Minibinder variants against a Bacillales DUF1801 domain-containing protein

The surface covered by the binder, on a DUF1801 domain-containing protein from Bacillales, was a stretch of β-strands rich in tyrosine and other aromatic side chains. The loops around it carried histidine, aspartate, asparagine and arginine, along with some hydrophobic residues. The binder was a 64-residue protein of three helices. All structures and binding effects described here were predicted by computation, not measured.

Target sequence: MFQAAARQPLFSFRMDLCISAQGVKMDPIREVIETLREIAKANMPGAHEFVYHDAINYKLHEASNRWICYITAHKNYVRLEFYFGANLSDPQKLLQGTGRRMRHVKIKTAEEARADEVAELIRQAWAEAQPIPADSPNENGLF

Starting binder: QNATEAEVFSFAGKFTIVDAEVFIDFLENFVEDFKDSNPKKYKEAKEDLKLIKKIYKKLKKKAQ

Predicted complex (target, then binder):
Amino acid sequence: MFQAAARQPLFSFRMDLCISAQGVKMDPIREVIETLREIAKANMPGAHEFVYHDAINYKLHEASNRWICYITAHKNYVRLEFYFGANLSDPQKLLQGTGRRMRHVKIKTAEEARADEVAELIRQAWAEAQPIPADSPNENGLF
Amino acid sequence: QNATEAEVFSFAGKFTIVDAEVFIDFLENFVEDFKDSNPKKYKEAKEDLKLIKKIYKKLKKKAQ
Repeated sequence: MFQAAARQPLFSFRMDLCISAQGVKMDPIREVIETLREIAKANMPGAHEFVYHDAINYKLHEASNRWICYITAHKNYVRLEFYFGANLSDPQKLLQGTGRRMRHVKIKTAEEARADEVAELIRQAWAEAQPIPADSPNENGLF
Repeated sequence: QNATEAEVFSFAGKFTIVDAEVFIDFLENFVEDFKDSNPKKYKEAKEDLKLIKKIYKKLKKKAQ
């Protein structure tokens, strides 16, 4: 029998934390989120933004199954999670995590969100997610 | 837990094995965030995640 006693999907805890952080003073965290959304939009032109269990996700385009990164709110910071973060070049050591693929950046202020290194990580993840078209001069021309 | 299984089956029916691994990675990360703040729900979520991984392994073997 798999009926949950609380009738609560395992993902609803994120919502409770966000609601708690949202009490009138969520403005700093919301400002970070909105800043990251602007940066994502600028650096992943054509990506599809969607919400899944209170995480703001980005995928290659609306019909794609290629997920790229996502944004989650926490009590005192915002996480920018890269599904294939282990593949990213990170000379400033912003990425954290020891998983097989995923890495994240913890961002506490809008100023931190605007760091060039954050945008560069997003651009790398976006570039990695692109298919390698037969006609494209991108990496085709190199090898 | 029934909702969790339905969620897995709906997700798996729409995605490839690679996309299912990304979904599981998202879930593992999401569950780990509750470890310190809600240990009881963390324990329940870990059991649900174990079931999800078991179902995924079965589906992965069929795809190979």

Each design was made from, and compared with, the best design up to that point, called the parent. Substitutions were always in the binder.

1. In p.Asn29Tyr + p.Lys41Phe, the original Asn29 of helix 2 had hydrogen-bonded to target Tyr70 and Glu81 and rested on Met102, while Lys41 of helix 3 had grazed target Gln8 and Phe13. The predicted effect was neutral, and the parent stayed. In a shifted pose, Tyr29 kept only the Met102 contact and Phe41 lay against target His53 and Asp54, so new packing may have offset the lost hydrogen bonds.

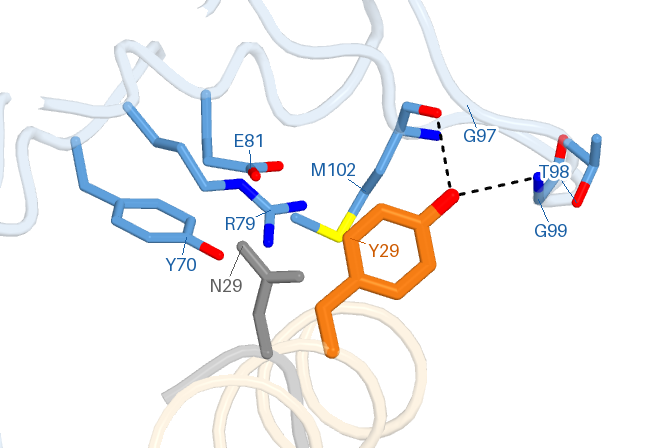
The p.Asn29Tyr site near target Tyr70, Glu81 and Met102, with the old side chain gray, the new one orange and target residues blue. Dashes in these pictures mark polar contacts in a single prediction; some don't hold up in repeat predictions, and the text doesn't count them.

2. The pair p.Leu27Pro + p.Phe30Met replaced helix 2 residues that had both leaned on the target's Phe11. This design was predicted to bind worse and was dropped. It could not be placed reliably on the target. Proline, which lacks a backbone amide hydrogen, may have disrupted the helix, though its effect was not separated from that of the methionine.

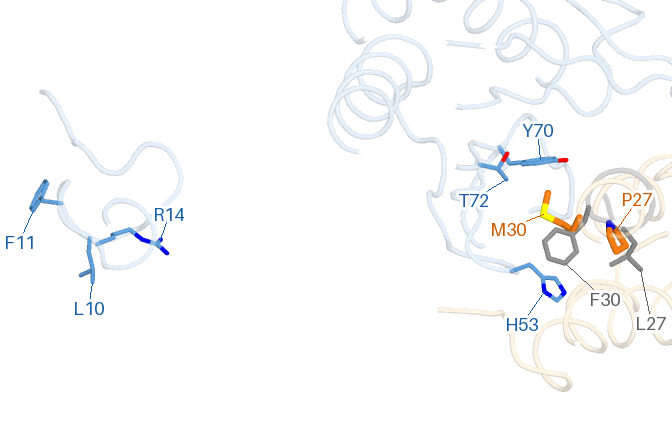
The p.Leu27Pro + p.Phe30Met sites with target Phe11, His53 and Tyr70.

3. With p.Phe26Tyr, a hydroxyl was added to a helix 2 ring nestled among target Tyr52, Ala55, Tyr70 and Tyr83. The modelled interaction got weaker. No dependable pose emerged, but this largely aromatic pocket plausibly offered the hydroxyl too little room or no suitable partner.

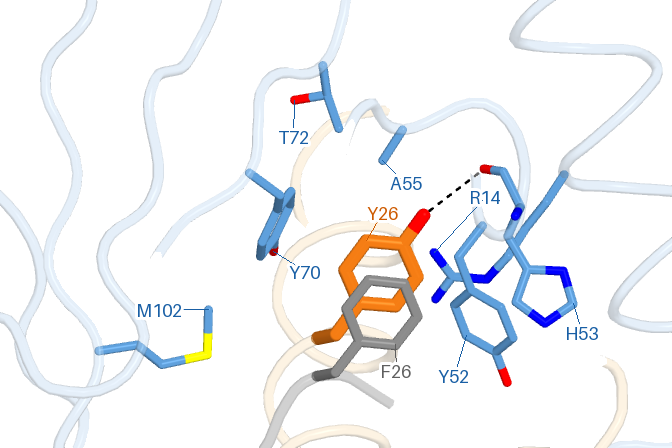
The p.Phe26Tyr site among target Tyr52, Ala55 and Tyr70.

4. The design p.Phe26Gln + p.Asp48Gly changed the same ring and a helix 3 aspartate that had brushed target Leu10. The predicted effect was negative, and the binding mode became uncertain. Glutamine, like tyrosine, would have brought a polar group into the pocket, but glycine could also have loosened helix 3.

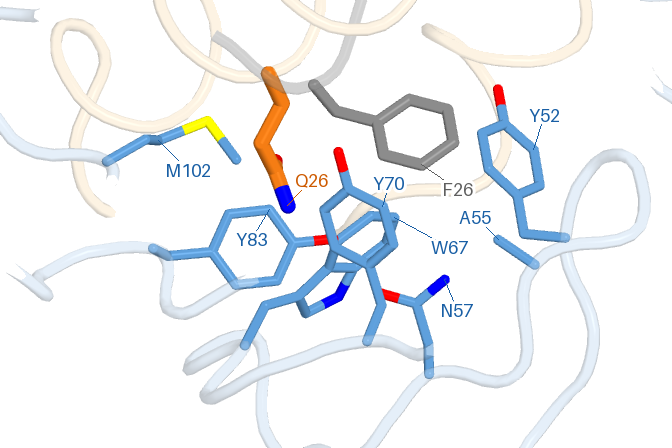
The p.Phe26Gln site, overlaid on the earlier design's pose, with target Tyr52, Trp67, Tyr70 and Tyr83.

5. In p.Glu21Lys + p.Phe26Tyr, the tyrosine at the pocket was combined with a charge reversal at Glu21, the helix 2 salt-bridge partner of target Arg101. The pair was expected to reduce affinity. Its placement was again unreliable, and since p.Phe26Tyr had been unfavorable alone, the lysine need not have contributed.

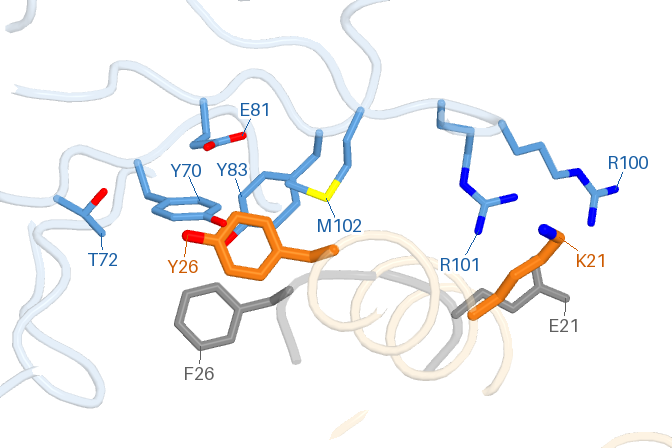
The p.Glu21Lys + p.Phe26Tyr sites, overlaid on the earlier design's pose, with target Tyr70, Tyr83 and Arg101.

6. The single substitution p.Phe30Arg replaced the helix 2 ring that had rested on the target's Phe11. This design was predicted to bind far better and became the parent. Arg30 lay along target His53 and hydrogen-bonded to its backbone. The pose shifted, bringing binder Phe26 against target Trp67 and binder Phe34 against target His53 and Asp54, while binder Asp25 let go of target Arg101 and Met102. A long side chain ending in hydrogen-bond donors probably suited this polar loop, and the repositioning may have mattered as much as the new bond.

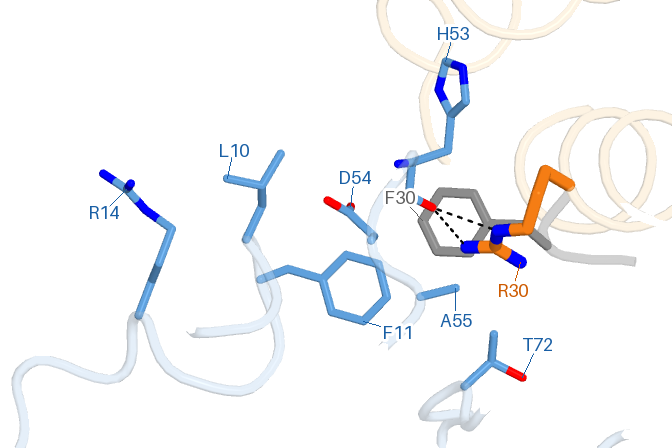
The p.Phe30Arg site with target Phe11, His53 and Asp54.

7. With p.Asp19Glu, a helix 2 acid that had just reached target Asn65 was lengthened. Predicted binding was essentially unchanged, so the parent was retained. Glu19 sat more fully against Asn65, and binder Ala3 and Val8 gained contacts elsewhere, without evident benefit.

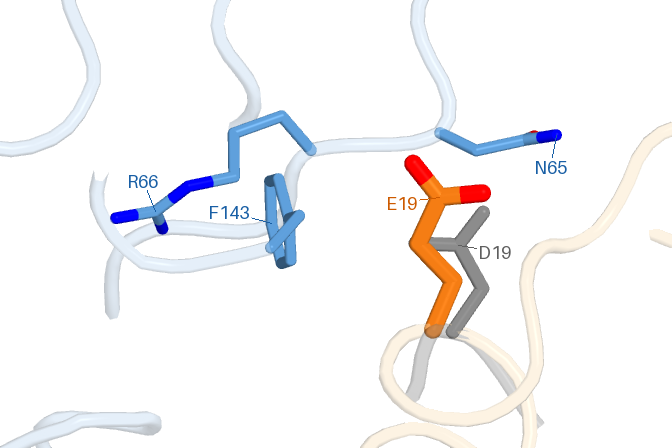
The p.Asp19Glu site beside target Asn65 and Arg66.

8. At the binder's N terminus, p.Gln1Asn shortened a residue in glancing contact with target Tyr52 and His53. The modelled interaction was about as strong as before, and the substitution was not kept. The pose moved and Asn1 found no lasting partner, suggesting that this position contributed little.

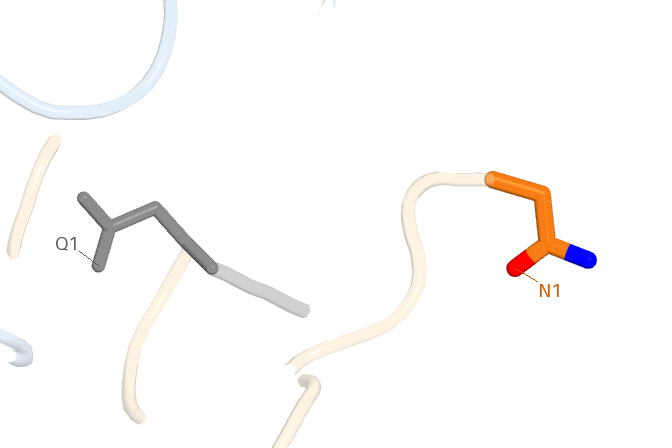
The p.Gln1Asn site, with the old binder overlaid on the new pose and no target residue near enough to draw.

9. The substitution p.Arg30His exchanged the arginine that had lain on target His53 and bonded to its backbone. It was predicted to destabilize the complex greatly. The contacts did not explain this: His30 preserved both interactions and added packing against target Ala55 and Thr72. Arginine's reach, or its positive charge near target Asp54, may have supplied something that a short, mostly neutral histidine could not.

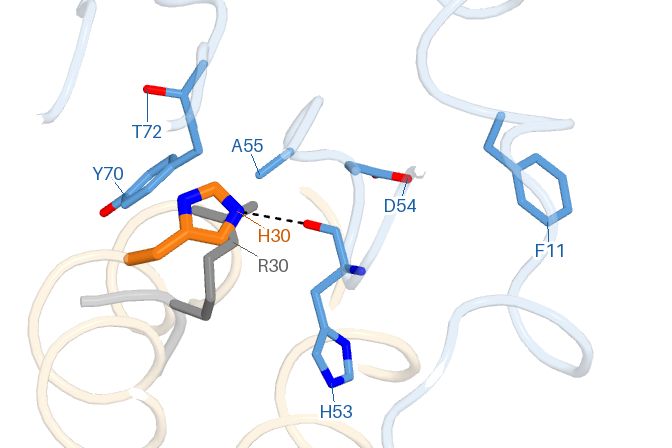
The p.Arg30His site with target His53, Asp54, Ala55 and Thr72.

10. In p.Phe15Met + p.Val22Ile, the loop residue Phe15 had lain against target Asn65, and Val22 of helix 2 against target Tyr83 and Phe84. No real change in affinity was expected, and the parent stood. Met15 only skimmed Asn65, whereas Ile22 kept the valine's aromatic partners, which apparently had room for a slightly larger branched side chain.

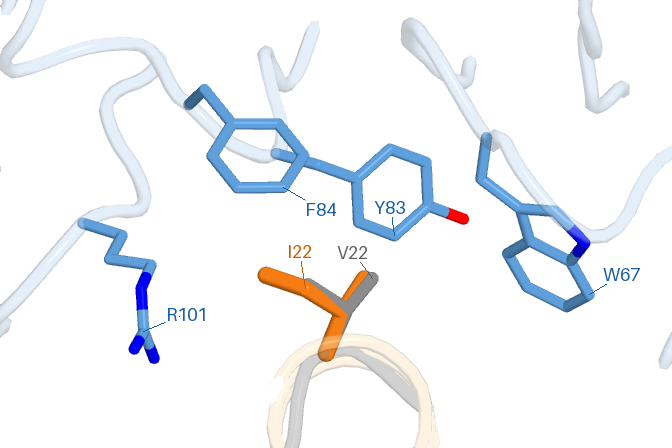
The p.Val22Ile site beside target Tyr83 and Phe84.

11. The design p.Phe11Asn + p.Phe15Met altered the binder's own Phe11, in helix 1, which had lightly touched target Ala63 and Asn65, together with Phe15, which had rested on Asn65. The modelled interaction got stronger, and both substitutions passed into the new parent. Asn11 hydrogen-bonded to the backbone of Ala63 and, through its own backbone, to Asn65, against which Met15 also packed. Farther off, binder Asn2 gained hydrogen bonds to target His53 and Asp54, while binder Phe23 left target Tyr52. A small amide plausibly matched the target loop better than a loosely seated ring, although p.Phe11Asn was never tested alone.

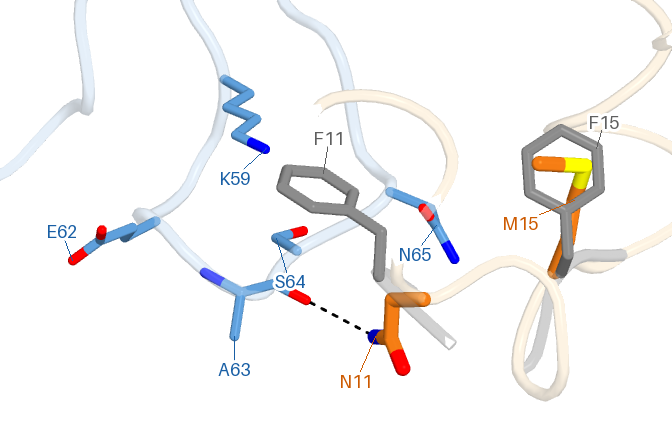
The p.Phe11Asn + p.Phe15Met sites along target Ala63, Ser64 and Asn65.

12. The pair p.Asp19Glu + p.Asp33Lys changed acids toward opposite ends of helix 2, where Asp19 had contacted target Asn65 and Asp33 had grazed target His74. The predicted effect was neutral, and neither was adopted. Glu19 stayed on Asn65, and Lys33 scarcely reached target Ala73 and His74, so neither seemed to offer anything new. Binder Asn2 lost part of its hydrogen bonding at no apparent net cost.

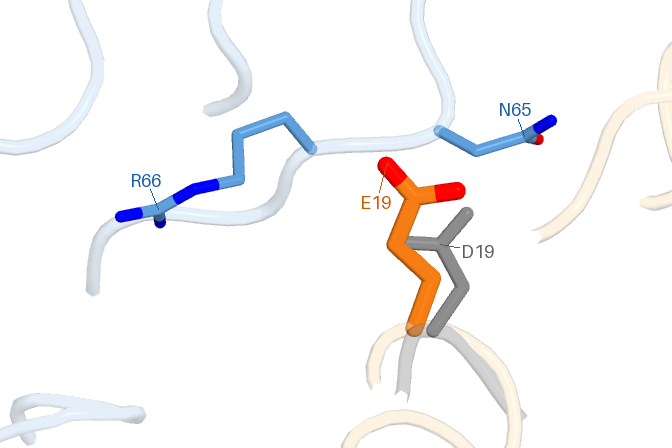
The p.Asp19Glu site with target Asn65 and Arg66.

13. In p.Ala3Leu + p.Arg30His, the loop residue Ala3 had made a main-chain hydrogen bond with target Val51, and Arg30 had held target His53. The design was predicted to bind worse. Leu3 kept the main-chain bond and added contact with target Phe50, while His30 touched target His53 and Tyr70 without the backbone hydrogen bond. Binder Leu27 and Phe34 also lost their respective contacts with target His53 and Asp54. Given design 9, removing the arginine was the likelier cause.

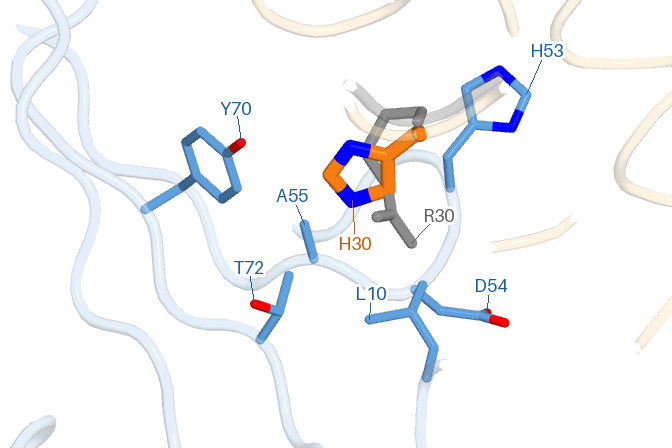
The p.Arg30His site near target His53, Asp54 and Tyr70.

14. The substitutions p.Phe9Tyr + p.Asp33Pro fell on residues with only marginal contacts, Phe9 of helix 1 with target Tyr52 and Asp33 of helix 2 with target His74. The predicted effect was strongly negative. Neither new residue engaged the target consistently, and binder Asn2 lost its hydrogen bonds to target His53 and Asp54. A proline one turn from Arg30 may have distorted helix 2, though a role for the tyrosine could not be excluded.

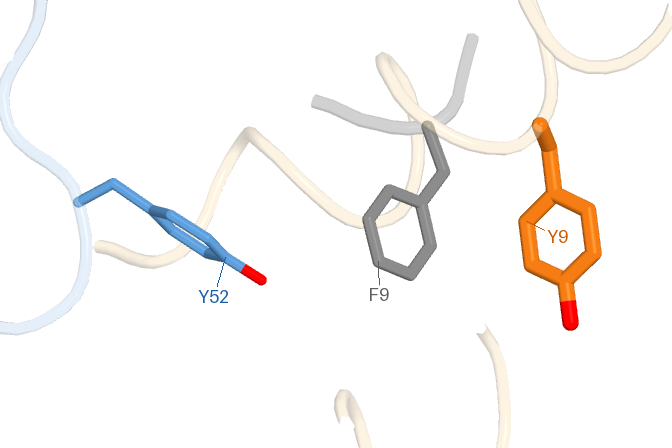
The p.Phe9Tyr site with target Tyr52.

15. The design p.Glu21Val + p.Phe34Val replaced the salt-bridge partner of target Arg101 and the helix 2 ring that had covered target His53 and Asp54. It was predicted to bind about as well as the parent, which stayed. Val21 rested against Arg101, and Val34 had no stable target contact. Binder Asp25 regained its salt bridge to Arg101 and its contact with target Met102, perhaps making up for the losses.

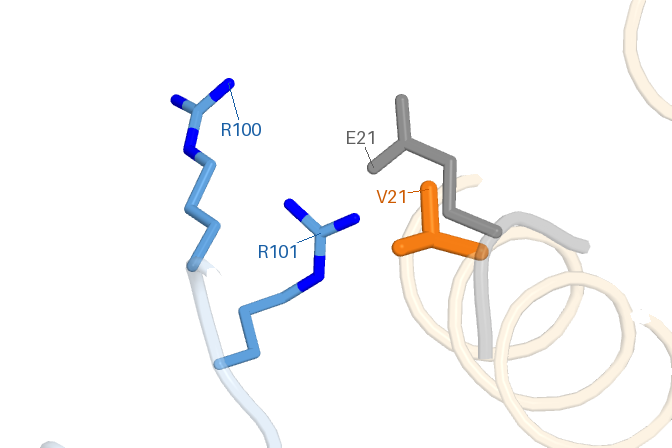
The p.Glu21Val site beside target Arg100 and Arg101.

16. On its own, p.Phe34Thr put a small polar residue in place of the ring on target His53 and Asp54. The modelled interaction got neither stronger nor weaker, leaving the parent in place. Thr34 made no persistent contact, and binder Lys41 no longer packed against Asp54, so this packing appeared dispensable.

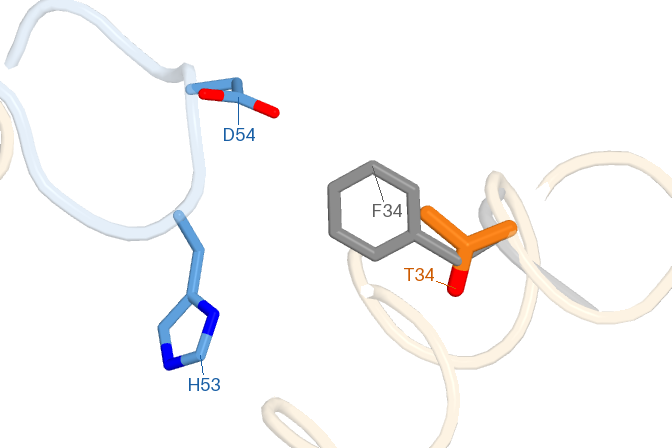
The p.Phe34Thr site with target His53 and Asp54.

17. With p.Glu21Arg, the acid paired with target Arg101 became a base. Expected affinity hardly moved, and the substitution was not carried forward. Arg21 lay against Arg101 despite their like charges. As in design 15, binder Asp25 took over the salt bridge, which may explain the tolerance.

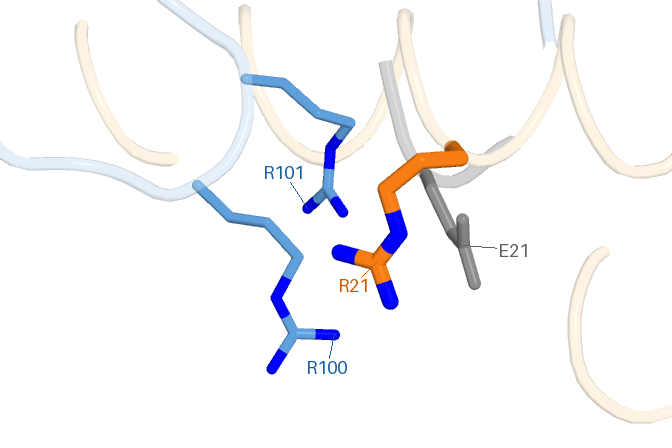
The p.Glu21Arg site next to target Arg100 and Arg101.

18. The pair p.Val18Glu + p.Val22Ile changed two helix 2 valines, the first of which had sat on target Phe84 and the second on target Tyr83 and Phe84. It was predicted to destabilize the complex and was set aside. Both new residues kept those contacts, and Glu18 added a salt bridge to target Arg101, but binder Asn2 lost its hydrogen bonds to target His53 and Asp54. Because Ile22 had been tolerated in design 10, the cost of holding a carboxylate against a hydrophobic ring was a plausible explanation, though unproven.

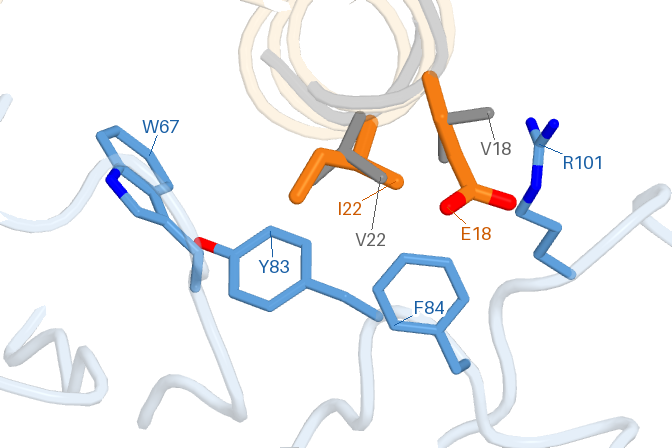
The p.Val18Glu + p.Val22Ile sites with target Tyr83, Phe84 and Arg101.

The best design overall was design 11, which differed from the start by p.Phe11Asn + p.Phe15Met + p.Phe30Arg. It was predicted to bind far better than the starting binder, and its interface was modelled with confidence.

Final binder: QNATEAEVFSNAGKMTIVDAEVFIDFLENRVEDFKDSNPKKYKEAKEDLKLIKKIYKKLKKKAQ

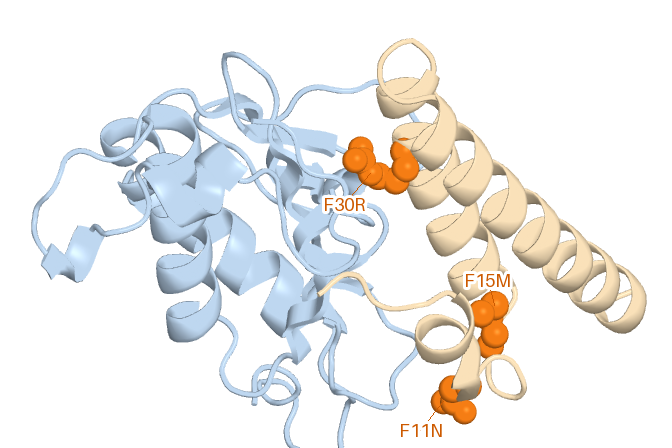
The whole final complex, with the target pale blue, the binder pale orange and the side chains that differ from the start as orange spheres.

Taken together, the predictions favored a binder with a hydrophobic center and hydrogen bonds to the target's flanking loops. Helix 2 carried most of the interface. At binder position 26, phenylalanine was preferred in the pocket formed by target Tyr52, Ala55, Trp67, Tyr70 and Tyr83, with binder Val8, Phe23 and Leu27 extending the nonpolar cover. Small branched hydrophobic residues at binder positions 18 and 22 suited the patch around target Phe84. The clearest preference was for arginine at binder position 30, against target His53. At the loop bearing target Ala63 and Asn65, the favored combination was binder Asn11 with Met15.

Binder positions 1, 19, 21 and 34 accepted quite varied substitutions between them with little predicted effect. The predictions argued against tyrosine at position 26 and histidine in place of Arg30. Less certainly, because these came paired with other substitutions, they also disfavored glutamine at 26, an acid at 18 and proline within helix 2. Extra contacts alone were a poor guide, since several designs gained them with no improvement in predicted binding.